Designing a minibinder against a bacteriocin immunity protein

The target is a bacteriocin immunity protein from Bacillota.

Target sequence: MFIDKEVAAVRKAKEKELLHLLQEVYHLDTTKKDEKFSQLILSTVYKIENGKNASIECVRLIPFLNQYLLSAPSKELVDLQTFLQRESNFYRGWISFFSWF

Starting binder: SPVLSADDDRELFDYFIEMWEIDAKYLSGKARAELERAIAFMKREFEKSGSIDAVLEALAKEFPQYRERVEEALAAQ

Structure prediction before any mutation:
């Protein structure tokens, strides 16, 4: 209640930045050639546009992006990775606790 | 640092529990039973507090085998 406006503003800014980065990656020629990765990007956009929490989608997406970056590096993918790493880092204690990796 | 609402905490908690529920399926016997007991405890504690940090603190008190791991996780947050 007393912080609902601030929470909504932070969520909306985060959503906007993530959607922009996903759009930049989606339009790469290398992404277009990889149907599975293209569908992962589209499904992530769809989830965020339909109200899924962007921070949680960052946590879900980062291992796939890390794997893909090894095979197809680009500025757009690095920018996305940097964003995902920053967002997941806020949860690194919880991720470490709940994860076997 | 990001600001989370109560709905965000629940969605993230549910995701973490899903990870452990999947991991539990690869265990058997006593190890599986112990993990499932910890999962059930954490779900019950989250219904009380709505806070992942509070759930982990409670887990460390009730399940001493997780104490050191919880302390490390909370220090990293």
């Amino acid at each position: 209640m007393f912080i609902d406006k601030e929470v909504a503003a932070v969520r909306k800014a985060k959503e906007k930045e993530l959607l922009h980065l996903l759009q930049e990656v989606y339009h790469l020629d290398t992404t277009k050639k990889d149907e599975k990765f293209s569908q992962l990007i589209l499904s992530t956009v769809y989830k965020i546009e339909n109200g899924k929490n962007a921070s949680i989608e960052c946590v879900r997406l980062i291992p796939f992006l890390n794997q893909y970056l090894l095979s197809a590096p680009s500025k757009e993918l690095v920018d996305l990775q940097t964003f995902l790493q920053r967002e997941s880092n806020f949860y690194r204690g919880w991720i470490s606790f709940f994860s076997w990796f | 640092s990001p600001v989370l609402s109560a709905d965000d905490d629940r969605e993230l908690f549910d995701y973490f529990i899903e990870m452990w529920e999947i991991d539990a399926k690869y265990l058997s016997g006593k190890a599986r039973a112990e993990l499932e007991r910890a999962i059930a405890f954490m779900k019950r504690e989250f219904e009380k507090s709505g806070s992942i940090d509070a759930v982990l603190e409670a887990l460390a008190k009730e399940f001493p085998q997780y104490r050191e791991r919880v302390e490390e996780a909370l220090a990293a947050q």

All structures and binding outcomes here are computed predictions, not measurements.

1. What does E11F/L59V do, when binder E11 on helix 1 rests against target I56 and L59 on helix 3 meets target F97? The model makes binding far less likely than for the starting design, which remains the reference, the best design so far. No reliable pose emerges. Phenylalanine may suit the charged surroundings of position 11 poorly, but neither swap is isolated.

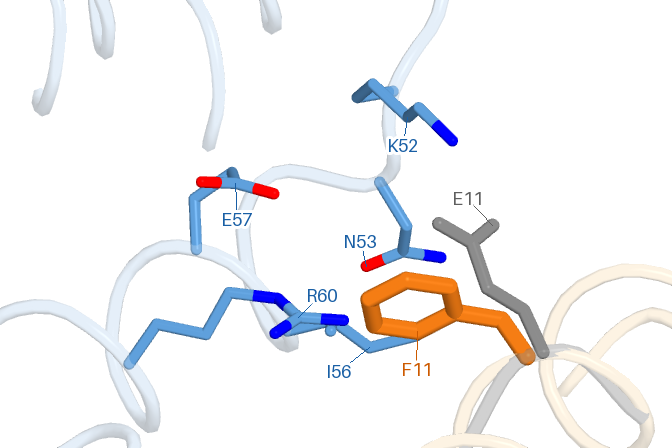
E11F laid onto the earlier pose near target K52, I56 and R60, with the old side chain gray, the new one orange and target residues blue. Dashes in these pictures mark polar contacts in a single prediction; the text follows the consensus of the predictions, so the two can differ.

2. How does M19Q/S28P/A76Q fare, given that M19 on helix 1 grazes target F98 and S99, loop residue S28 has no lasting contact, and the backbone of A76 on helix 4 hydrogen-bonds to target R92? Predicted binding is about the same, so the reference stays. Q76 keeps that bond and adds target G93, while Q19 and P28 have no steady partners. These changes may be too peripheral to matter.

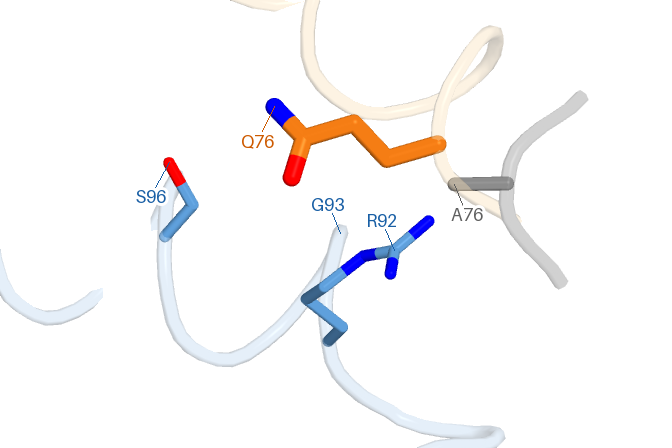
A76Q beside target R92, G93 and S96.

3. What about L4Y/S5W in the opening loop, where L4 touches target Y91 and W94 and S5 makes no stable contact? The variant is about as likely to bind, by the model, and is not kept. Y4 moves to target F90, while W5 lies against a patch including target K14 and F83 and hydrogen-bonds to target E87. Losing the L4 contacts and the bond from binder D8 to target N53 may offset those gains.

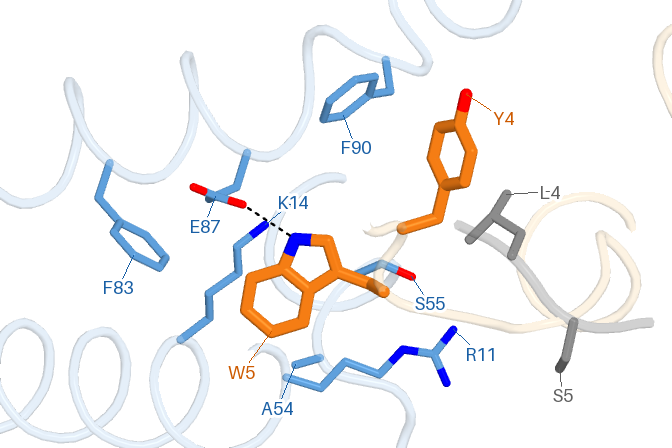
L4Y/S5W near target R11, K14, F83, E87 and F90, with the old binder laid onto the new pose.

4. What follows from D8E on helix 1, where aspartate forms a salt bridge with target R11 and a hydrogen bond with target N53? It is predicted to strengthen binding greatly and becomes the reference. E8 keeps both interactions and also nestles against target N53 and I56, while the backbone of binder V3 bonds to target R11. The extra methylene probably lets the acid reach its partners while adding packing.

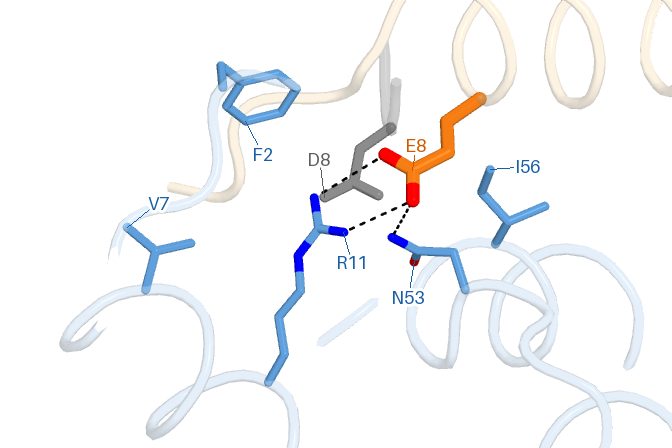
D8E among target R11, N53 and I56.

5. How does W20E play out on helix 1, where tryptophan contacts target F97 and F98 and hydrogen-bonds to the latter's backbone? Modelled binding hardly changes, and the reference stands. E20 retains only packing with target F98, while binder Q77 gains a bond to the target R92 backbone. The large ring appears dispensable.

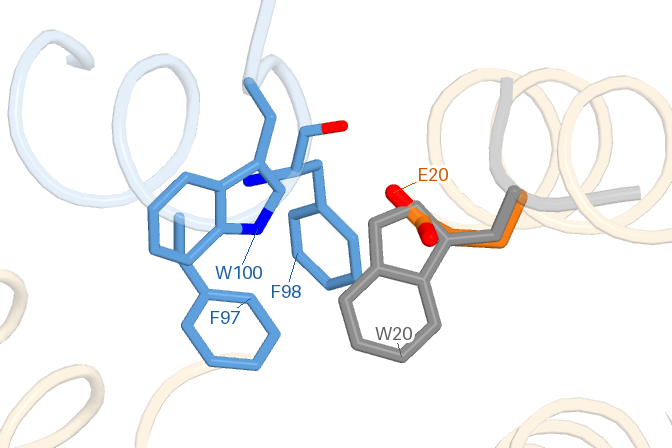
W20E next to target F97, F98 and W100.

6. What happens with F16Y/A73L, when F16 on helix 1 sits among target W94, I95 and F98, and A73 on helix 4 lies against target G93 and F97? Binding becomes far less likely, by the model, and both swaps are dropped. The binder cannot be placed with confidence. A hydroxyl in a greasy pocket could be costly, as could a leucine where alanine fits closely.

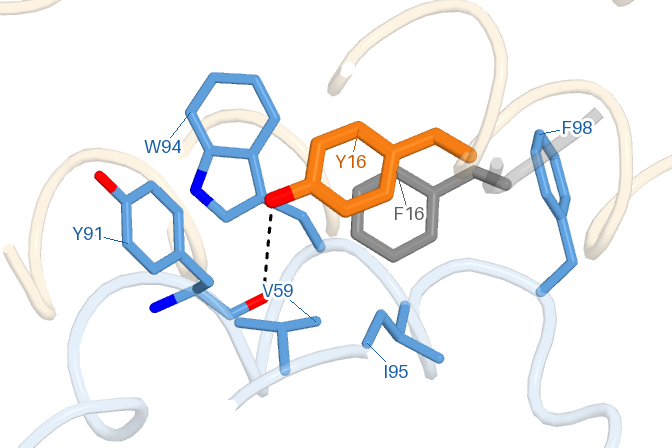
F16Y with target W94, I95 and F98.

7. And F16L/K25S/D53N, which alters that same phenylalanine, the noncontacting K25 on helix 1, and D53 on helix 3, a hydrogen-bond partner of target W94? The set is predicted to weaken binding and is left behind. L16 and N53 keep their partners and S25 has none, but binder Y66 loses target F97. A looser fit at 16 or the missing charge at 53 may contribute.

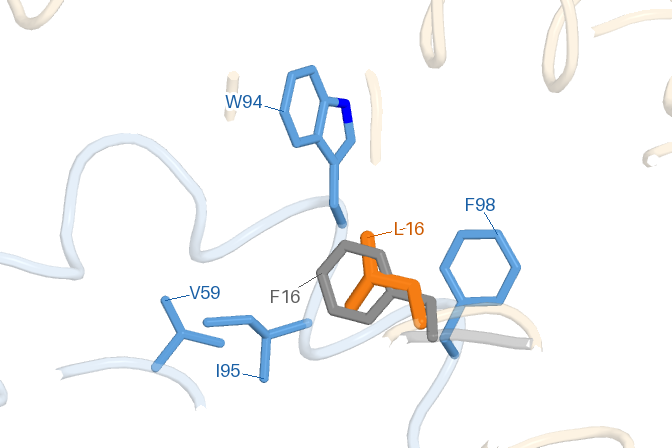
F16L facing target V59, W94, I95 and F98.

8. Where does S5F/E11D lead, with S5 unengaged in the loop and E11 touching target I56 while forming a salt bridge with target K52? Predicted binding weakens sharply, leaving the reference in place. There is no dependable pose to explain why. An aromatic residue might redirect the loop, though the two swaps are not separated here.

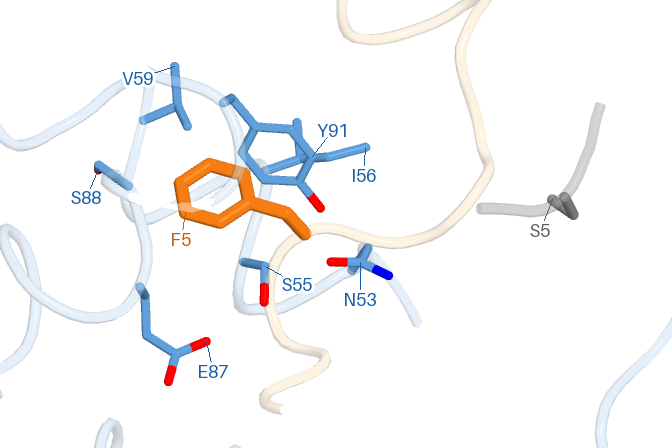
S5F laid onto the earlier pose near target S55, E87 and Y91.

9. What is the effect of D23I, at a helix 1 position touching target F101? The variant is less likely to bind, by the model, and is discarded. I23 still meets target F101, while binder A73 loses target F97. The local contacts offer no clear explanation, although a small shift of the binder is possible.

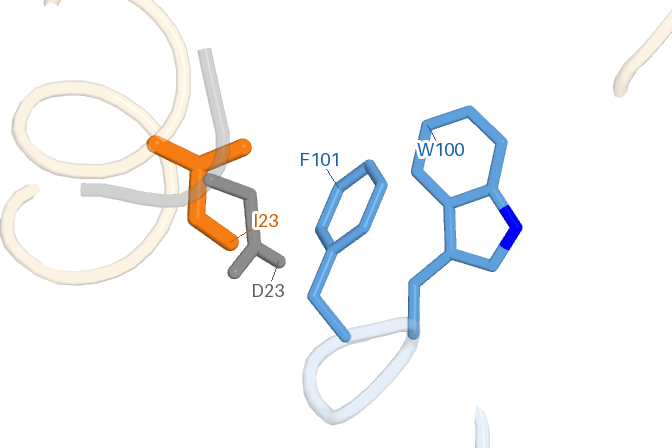
D23I beside target W100 and F101.

10. How about M19R/I52V, where M19 now contacts target S99 and I52 on helix 3 leans on target W94? This pair is predicted to weaken binding greatly, so the reference holds. R19 only brushes target S99, V52 stays on target W94, and binder P2 and Q77 lose interactions with target F90. Reduced bulk at 52 or the new charge at 19 could unsettle the fit.

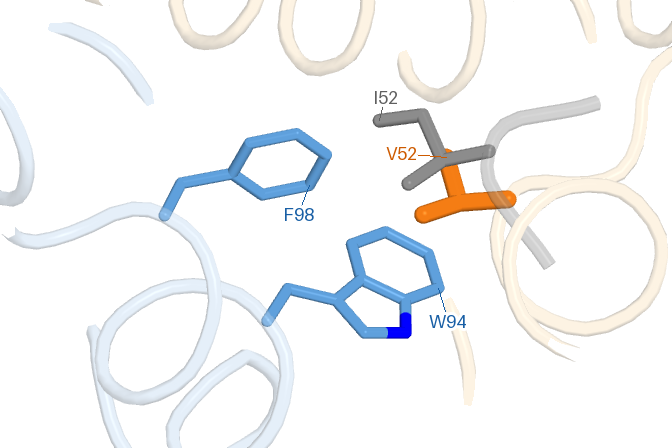
I52V against target W94 and F98.

11. What comes of E11D/M19L/L59V, with E11 engaging target K52 and I56, M19 target S99, and L59 target F97? The model finds binding more likely, and all three swaps enter the reference. D11 keeps the salt bridge but leaves target I56, while L19 and V59 only skim the target. Binder E18 gains a salt bridge with target R60, which may explain the benefit, though no single swap can be credited.

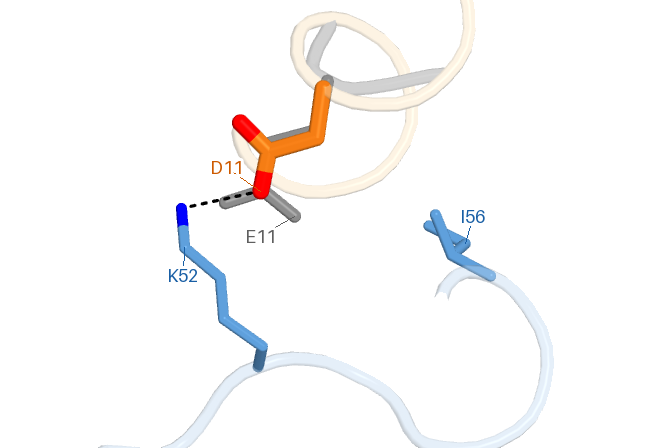
E11D near target K52 and I56.

12. What does L12M/E18D/I52S bring, when L12 on helix 1 nests among target I56, Y91 and W94, E18 on that helix pairs with target R60, and I52 touches target W94? The variant is far less likely to bind, by the model, and is set aside. No trustworthy pose is found. Flexible methionine and polar serine may erode the nonpolar seat for target W94, and the shorter acid may miss its partner.

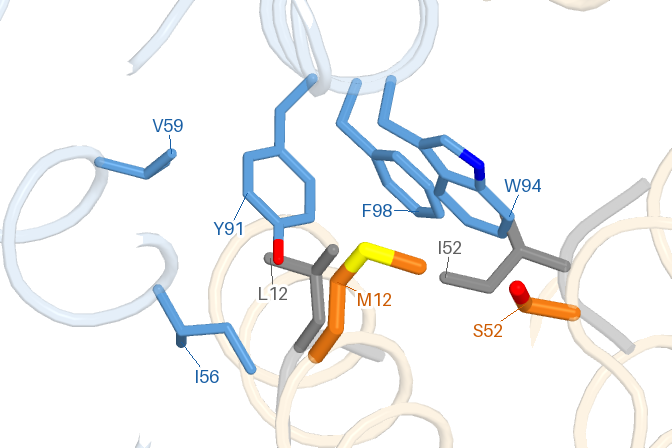
L12M and I52S with target I56, Y91, W94 and F98.

13. What does F16L do alone, replacing the ring that meets target W94, I95 and F98? It weakens predicted binding, so F16 stays. L16 holds target I95 and F98 but no longer reaches W94, and binder E18 loses its bridge to target R60. Leucine probably fills this aromatic pocket less completely.

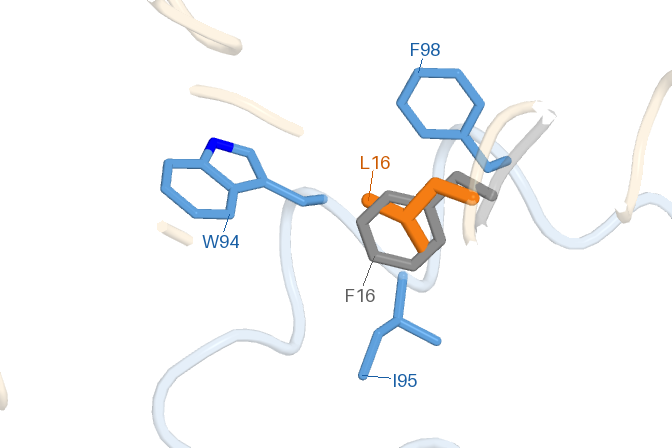
F16L among target W94, I95 and F98.

14. And D53N alone, where aspartate both touches and hydrogen-bonds to target W94? Binding is less likely, by the model, and D53 is retained. N53 makes the same contacts, so these do not account for the result. A charged carboxylate may accept the indole's hydrogen bond better than a neutral amide does.

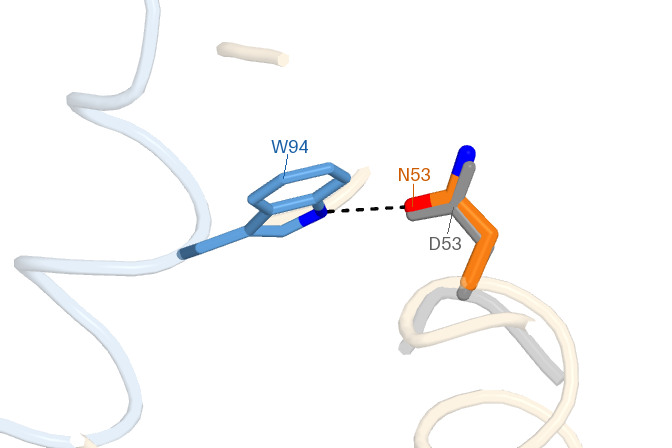
D53N beside target W94.

15. How does F16L/R69K turn out, combining the pocket swap with a change on helix 4, where R69 lies along target F97 and W100? The pair is predicted to weaken binding and is not adopted. K69 keeps both neighbors, but L16 again lacks target W94 and the bridge to target R60 disappears. The resemblance to trial 13 suggests that F16L is responsible.

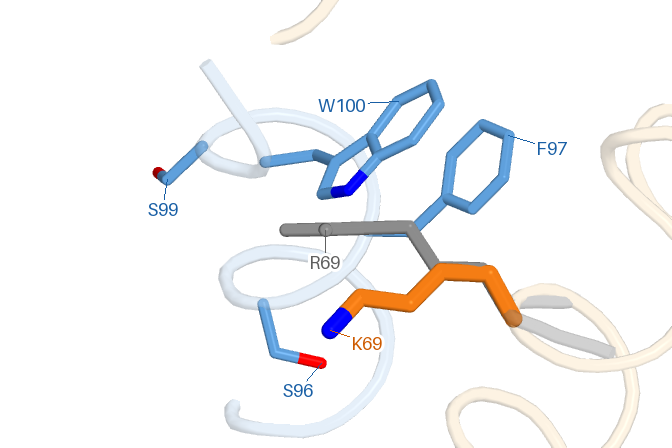
R69K near target S96, F97, S99 and W100.

16. What about W20V/R69K, where both old residues contact target F97 and W100, and W20 also touches and hydrogen-bonds to target F98? Together they are predicted to strengthen binding, giving a new reference. V20 meets target F98 and F101, K69 adds a hydrogen bond to target S96, and binder Y66 gains target W100 and F101, although the bridge to target R60 is lost. A smaller residue at 20 may let the target's aromatic tail settle closer, but neither swap is tested alone.

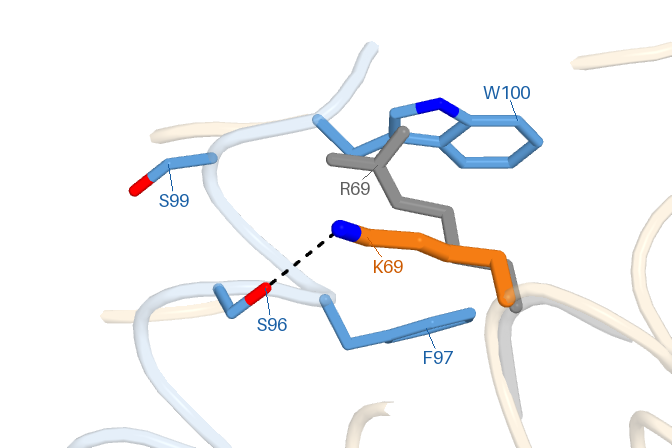
R69K with target S96, F97, S99 and W100.

The best design overall carries D8E/E11D/M19L/W20V/L59V/R69K and is far more likely to bind than the starting binder, by the model.

Final binder: SPVLSADEDRDLFDYFIELVEIDAKYLSGKARAELERAIAFMKREFEKSGSIDAVLEAVAKEFPQYREKVEEALAAQ

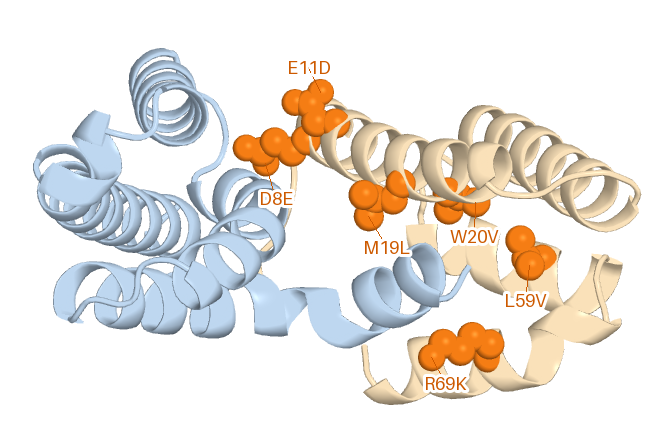
The whole final complex, with the target pale blue, the binder pale orange and side chains that differ from the start as orange spheres.

What does this target want from a binder? The predictions favor a nonpolar cradle for its aromatic C-terminal stretch, especially target W94, F97 and F98. Binder L12, F16, M42, I52, L56, V70 and A73 supply it, with phenylalanine preferred to leucine at 16. Polar contacts surround this core: glutamate rather than aspartate at 8 for target R11 and N53, an acid at 11 for target K52, and aspartate rather than asparagine at 53 for target W94. Binder Y15 covers target V59 and R60, and binder Q77 hydrogen-bonds to the target's backbone. Near the target's tail, valine at 20 and lysine at 69 are favored as a pair.

The predictions disfavor F16L, D53N and D23I individually. They also disfavor combinations that put phenylalanine at 5 or 11, shrink I52, or join tyrosine at 16 with leucine at 73, though blame within those sets is uncertain. Context matters, since E11D and L59V each appear both in a large predicted loss and in the final design.